Antibody Fv mutations against a Streptomyces DUF2007 domain-containing protein

Target, the DUF2007 domain-containing protein (possibly a single domain of it): MATTHEPQEADPYMATETLRAALGEAGIIFPSLGVDFGSPYLGLVQLGCVRADVAIRLAEHLRRGGPRSGQ

Starting Fv: VH: QVQLVQSGAEVKKPGASVKVSCKASGYTFTRSAIHWVRQAPGQGLEWMGNISADNGNTNYAEKFKNRVTMTRDTSISTAYMELSRLRSDDTAVYYCARLDYRPTTDYWGQGTLVTVSS VL: DIVMTQSPLSLPVTPGEPASISCRSSQNLVVGDGDRALEWYLQKPGQSPQLLIYKASNRFSGVPDRFSGSGSGTDFTLKISRVEAEDVGVYYCFQLLETPFTFGQGTKVEIK

Co-folded model of the target and the binder:
Amino acid sequence: MATTHEPQEADPYMATETLRAALGEAGIIFPSLGVDFGSPYLGLVQLGCVRADVAIRLAEHLRRGGPRSGQ
Amino acid sequence: QVQLVQSGAEVKKPGASVKVSCKASGYTFTRSAIHWVRQAPGQGLEWMGNISADNGNTNYAEKFKNRVTMTRDTSISTAYMELSRLRSDDTAVYYCARLDYRPTTDYWGQGTLVTVSS
Amino acid sequence: DIVMTQSPLSLPVTPGEPASISCRSSQNLVVGDGDRALEWYLQKPGQSPQLLIYKASNRFSGVPDRFSGSGSGTDFTLKISRVEAEDVGVYYCFQLLETPFTFGQGTKVEIK
Repeated sequence: MATTHEPQEADPYMATETLRAALGEAGIIFPSLGVDFGSPYLGLVQLGCVRADVAIRLAEHLRRGGPRSGQ
Repeated sequence: QVQLVQSGAEVKKPGASVKVSCKASGYTFTRSAIHWVRQAPGQGLEWMGNISADNGNTNYAEKFKNRVTMTRDTSISTAYMELSRLRSDDTAVYYCARLDYRPTTDYWGQGTLVTVSS
Repeated sequence: DIVMTQSPLSLPVTPGEPASISCRSSQNLVVGDGDRALEWYLQKPGQSPQLLIYKASNRFSGVPDRFSGSGSGTDFTLKISRVEAEDVGVYYCFQLLETPFTFGQGTKVEIK
């Protein structure tokens, strides 16, 4: 497996909208998802807090979609 | 063209609250933050906090955290800064600003003088 | 909090002279991609602040080329190669690395 150098220059606005859409497809809402304006030069996406059951549902969804999904 | 238009000057007594508005036009309001900066007479600039227009998340300077509330109304592209329990040393010009990083922007409101006097 | 310390605080100049303003931060302002979270503003008398320099060394749109910024880490400099009458006002450095974002004390530039 080749390792490539990925630039860490993703636009945080685009990343936020991409993540919002993917979560929405899984029926998941992060109420405080957004660009982080506290450290603007770091290009961060703020995920916020979610209920524990939401975190578990996300984890289950990631396992289905990962490289070892049984689907 | 981008504009930030603030509400007019206010005179308040100690102990009152003030709410300054900042109406944005000429850009997609929800794509950036609004910063609030004040300047007491003859003094330097002091950052108070910012608010994400998208989700309403705020960052407050600790000095103001217990007295300031920043909000926004996306339906009218307007940000608000409310400062409570006013003291005479809160007399200042209050600015709103759009100070993006990517790309860099430099848009300031005209300033709102708030005078606190007994 | 990141403390921004400007020097000098008052800078009387003769028109046509160079001017240099120092700004030191209490913390390193360089981020992982090499950008520097440091800006310079000018506030002319009776006006809102206006951006001169972003990312320590980039002139903002419409800013004359007599203005230049330099520095990295904790030490930054704004230079005006030939001061003009329209350059009078108070100059501020400003860090945007982390909240609370902070201004320097200001440097008042005036014609003597």

The site includes the target's P31 to Y41 stretch, mostly loop, along with D11, Q46 and a helix bearing Y13, E17 and R20. VH meets the helix and the loop through F37, while VL mainly covers G38 to Y41. Numbering is sequential along each chain. Antibody residues are marked VH or VL, and unmarked residues are the target's. All structures and binding effects come from a computer model, and none is measured.

The first mutant combines S to E at VH position 32, L to I at VL position 96 and F to D at VL position 101. The serine grazes F37, the leucine rests on Y41, and the phenylalanine covers G38 and P40. Predicted affinity is far lower, and the starting design stays. The model finds no reliable pose. Putting a charge in place of an interface ring may be costly, though the mutations are not separated.

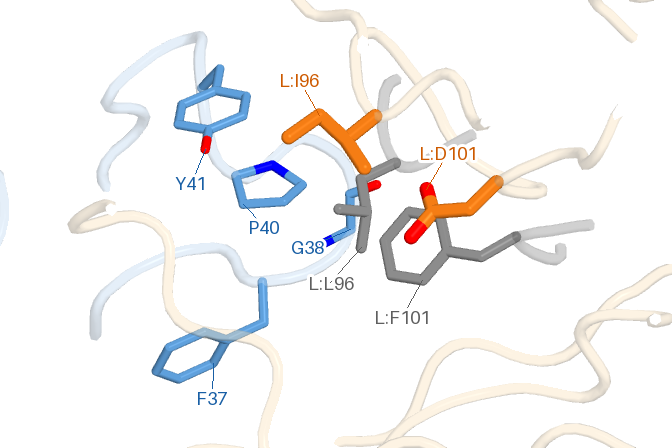
VL L to I at 96 and F to D at 101 near F37, G38, P40 and Y41, with old side chains gray, new ones orange and target residues blue. Here and below, any dashes link polar atoms that lie close in one sampled model; the text follows the consensus of the predictions, so the two can differ.

Next come S to D at VH position 32, A to G at VH position 33 and E to L at VL position 39. The serine brushes F37, the alanine packs against it, and the glutamate just reaches Y41. This mutant is much less likely to bind, by the model, and is dropped. Its placement is uncertain, but losing the methyl group against F37 could contribute.

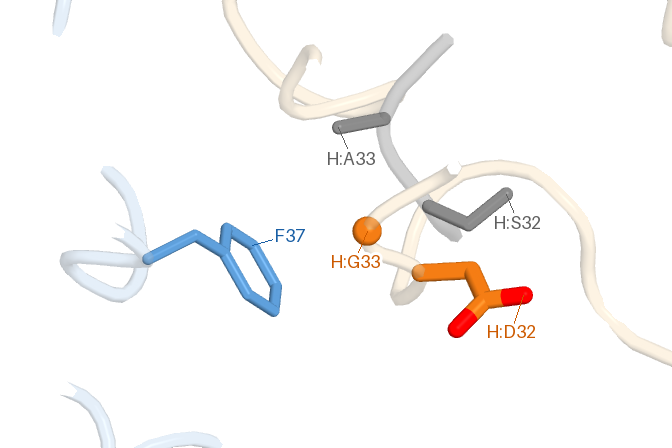
VH A to G at 33 and S to D at 32, beside F37.

S to R at VH position 52 replaces a small residue lying against F37. Predicted affinity falls sharply, so the serine stays. No dependable complex emerges, and arginine is probably too long to fit beside the target loop.

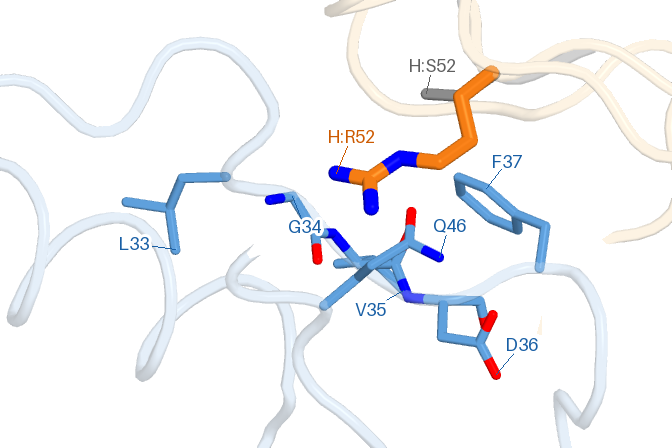
VH S to R at 52, laid onto the earlier pose, with L33 to F37 and Q46.

Another mutant has S to N at VH position 52, E to N at VL position 98 and T to A at VL position 99. The serine contacts F37, the glutamate skims G38, and the threonine lies on G38 with a backbone-to-backbone hydrogen bond. Predicted affinity is higher, making this the best design so far. VH N52 keeps the F37 contact and hydrogen-bonds to the V35 backbone, VL N98 bonds to S39, and VL A99 preserves the G38 interactions. The new bonds may outweigh the one lost between VH N57 and the target's S32 backbone.

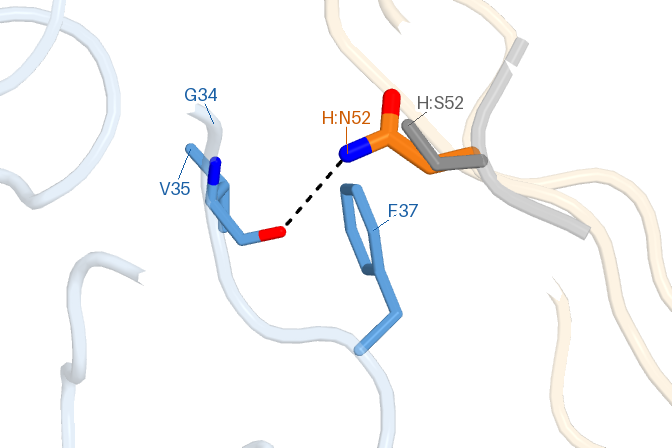
VH S to N at 52, with G34, V35 and F37.

On that design, VL receives A to S at position 37, L to I at position 96 and A to L at position 99. The first two old residues touch Y41, and the third holds G38. The model rates binding less likely, and the mutations are discarded. Both Y41 contacts persist, but VL L99 touches G38 without the backbone bond, VL N98 loses its bond to S39, and VL D35 leaves Y41. The bulkier residue at VL 99 may displace its loop.

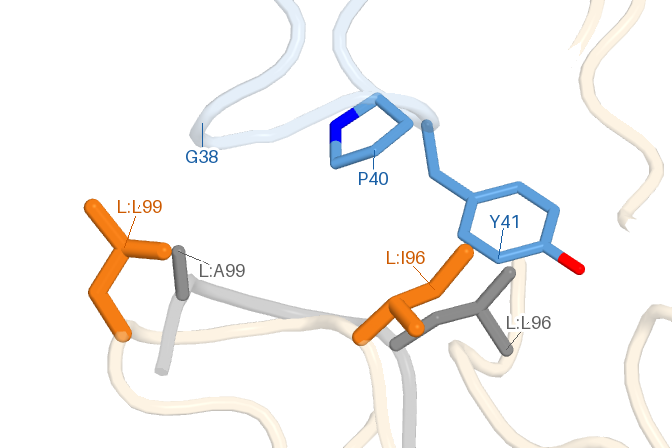
VL L to I at 96 and A to L at 99, with G38, P40 and Y41.

A to L at VH position 33 comes with D to E at VH position 54 and K to Y at VL position 55. The alanine meets F37, the aspartate forms a salt bridge with R20 near the like-charged E17, and the lysine lies against Y41. Predicted affinity is much lower, and none is kept. With no trustworthy pose, crowding of F37 by leucine is only one possible cause.

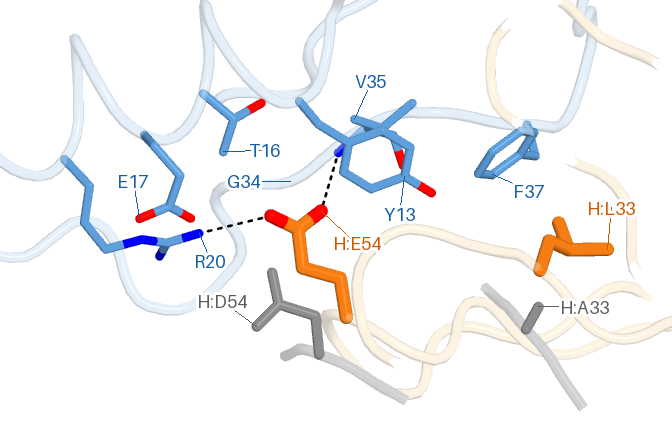
VH D to E at 54 and A to L at 33, with E17, R20 and F37.

N to K at VH position 50 changes a residue hydrogen-bonded to the F37 backbone. Binding is less likely, by the model, so asparagine remains. Lysine touches F37 without that bond. VH Y101 shifts from P40 and Y41 to D11, and VL F101 loses G38. New packing by VH L99 on F37 and VH P103 on P40 apparently cannot compensate.

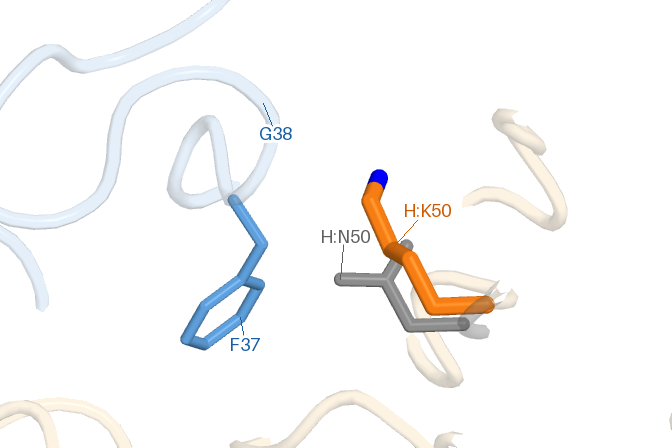
VH N to K at 50, with F37 and G38.

The next mutant carries N to T at VH position 52, L to Q at VL position 96 and L to F at VL position 97. The asparagine bonds to V35 and touches F37, VL L96 meets Y41, and VL L97 grazes G38 to P40. Predicted affinity is about the same, and the best design so far stands. Threonine keeps F37 but loses the V35 bond, glutamine contacts P40 and Y41, and phenylalanine stays peripheral. VL E39 gains a bond to Y41 and VL V31 reaches L42, while VL D35 leaves Y41. Gains and losses may cancel.

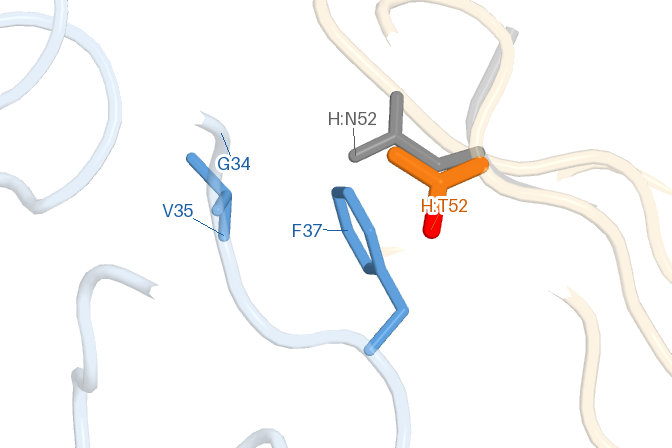
VH N to T at 52, with G34, V35 and F37.

N to V at VL position 98 replaces the hydrogen-bond partner of S39. The model finds binding about as likely, and the mutation is not adopted. Valine hardly reaches G38 and S39, suggesting that the bond contributes little.

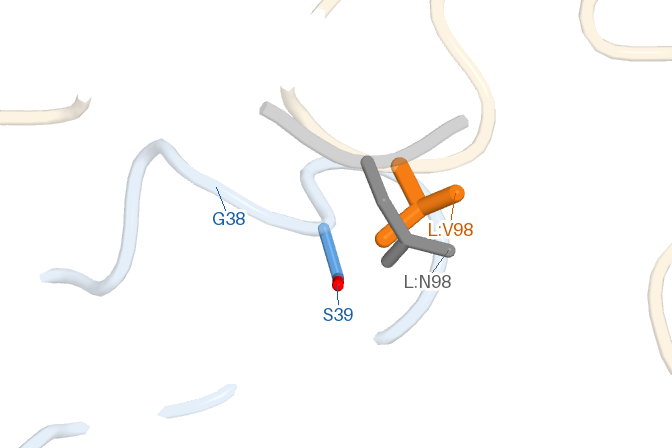
VL N to V at 98, with G38 and S39.

R to S at VL position 36 alters a residue in slight contact with Y41. Predicted affinity scarcely moves, and arginine stays. Serine makes no lasting target contact and VL D35 comes off Y41, so neither contact seems essential.

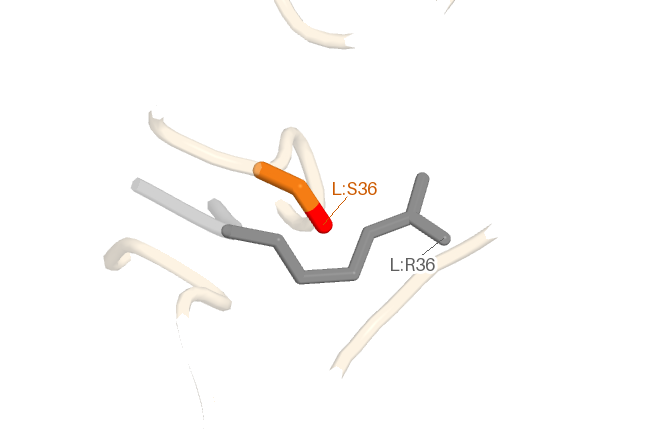
VL R to S at 36, with no target residue close enough to draw.

S to Y at VH position 32 changes a residue at the edge of F37. This mutant is more likely to bind, by the model, and becomes the best design so far. Tyrosine also only grazes F37, so the contacts do not explain the gain.

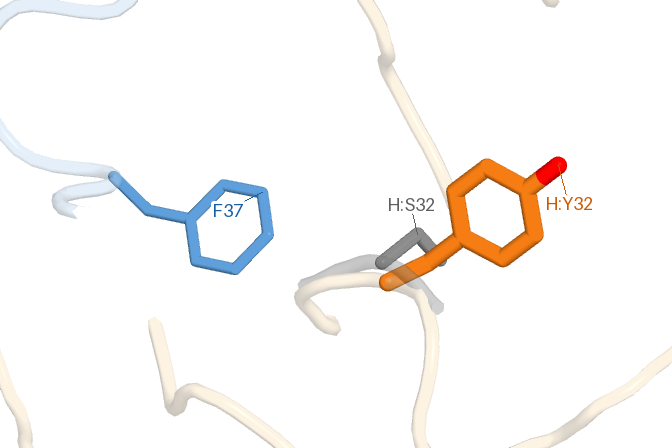
VH S to Y at 32, beside F37.

VH then takes A to S at position 33, N to L at position 59 and R to Y at position 102. The alanine sits against F37, the asparagine brushes F37 and G38, and the arginine just reaches D11. Predicted affinity is far lower, and the mutant is set aside. Serine and leucine keep the old contacts, and VH Y102 packs against P12 and Y13. Other residues gain contacts with Y13, P40 and Y41, but VH N50 loses its bond to the F37 backbone, which may matter more.

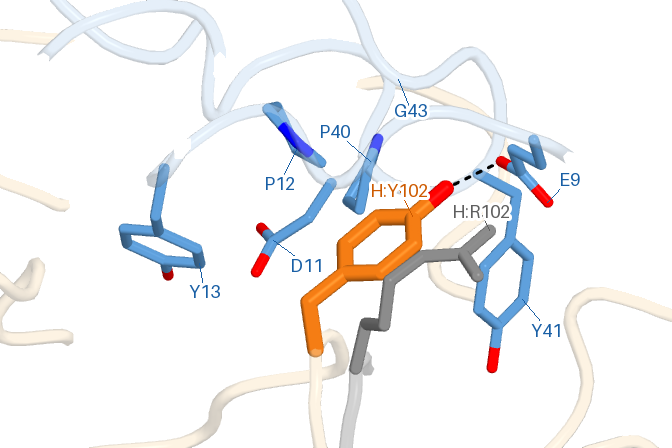
VH R to Y at 102, with D11, P12, Y13, P40 and Y41.

Y to V at VH position 101 is combined with R to M at VH position 102 and G to K at VL position 32. The tyrosine lies on P40 and Y41, the arginine skims D11, and the glycine has no stable contact. Predicted affinity rises, and this is now the best design so far. Valine retains P40 and Y41, VL L96 gains P40, and neither methionine nor lysine steadily touches the target. The smaller valine may let the loops settle around P40, but no single mutation can be credited.

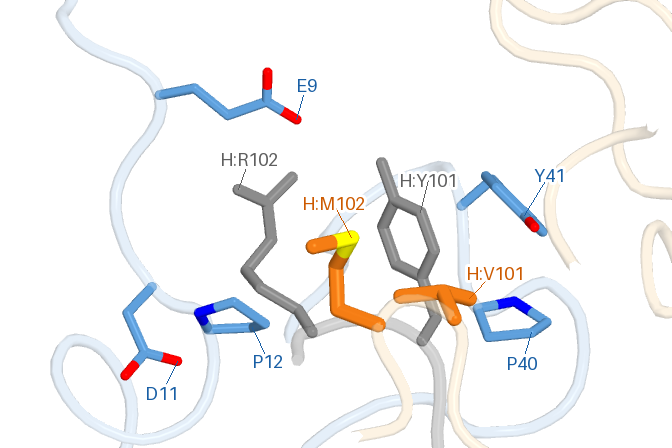
VH Y to V at 101 and R to M at 102, with D11, P40 and Y41.

A further mutant has A to I at VH position 33, N to H at VH position 55 and A to H at VL position 99. The alanines contact F37 and G38 respectively, and the asparagine bonds to the target backbone at S32 and L33. By the model, binding is far less likely, so the mutations are dropped. No pose is reliable, and larger side chains may not fit so close to the target loop.

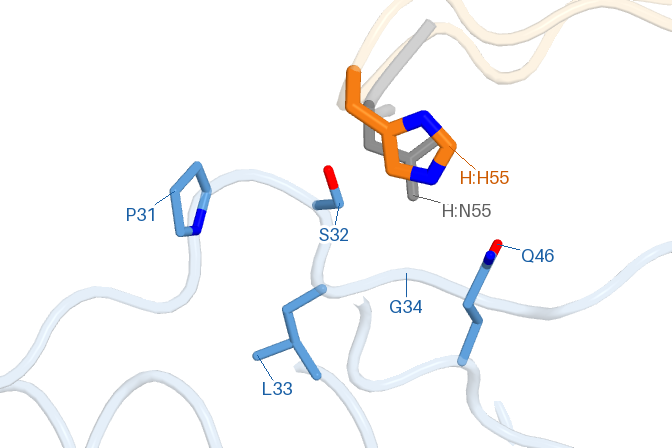
VH N to H at 55, with the target's P31 to G34 and Q46.

A to R at VL position 37 replaces a methyl group resting on Y41. Predicted affinity drops steeply, and alanine is retained. Arginine still touches Y41, but VL D35 and VL K55 no longer do, and VH N55 loses its bond to L33. The long, charged side chain probably shifts the target across both chains.

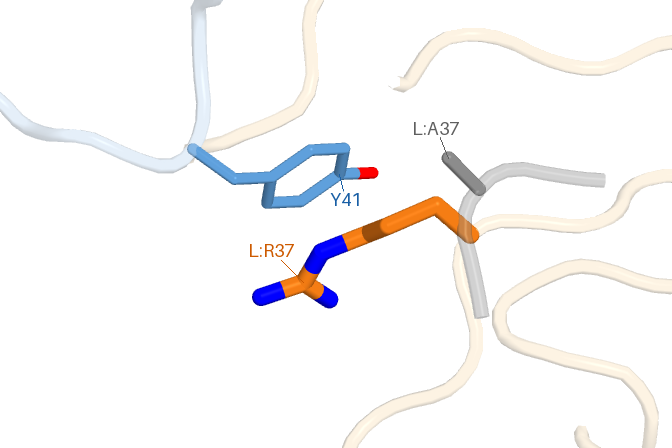
VL A to R at 37, beside Y41.

The best design overall has far higher predicted affinity than the start. VH carries S to Y at position 32, S to N at 52, Y to V at 101 and R to M at 102. VL carries G to K at position 32, E to N at 98 and T to A at 99.

Final Fv: VH: QVQLVQSGAEVKKPGASVKVSCKASGYTFTRYAIHWVRQAPGQGLEWMGNINADNGNTNYAEKFKNRVTMTRDTSISTAYMELSRLRSDDTAVYYCARLDVMPTTDYWGQGTLVTVSS VL: DIVMTQSPLSLPVTPGEPASISCRSSQNLVVKDGDRALEWYLQKPGQSPQLLIYKASNRFSGVPDRFSGSGSGTDFTLKISRVEAEDVGVYYCFQLLNAPFTFGQGTKVEIK

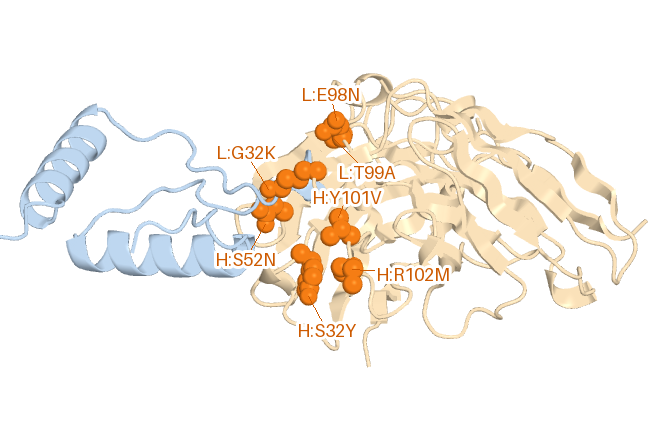
The final complex, with the target pale blue, the Fv pale orange and mutated side chains as orange spheres.

The predictions favor a binder that hydrogen-bonds to the target loop's backbone while fitting closely around F37, P40 and Y41. Asparagine suits VH 50, 52 and 55, where its short amide reaches that backbone, and a small residue at VL 99 preserves the bond to G38. VH V101, VL L96 and VL F101 give P40 nonpolar surroundings, while VH R31 and VH D54 pair with D11 and R20. Tyrosine is favored at VH 32 for unclear reasons, and VL 36 and 98 tolerate the changes tried.

The predictions disfavor long, positively charged side chains at VH 50, VH 52 and VL 37, where alanine fits against Y41. Alanine is also the safest choice at VH 33, and acids at VH 32 or VL 101 look risky, although the evidence at those three positions comes only from combined mutations.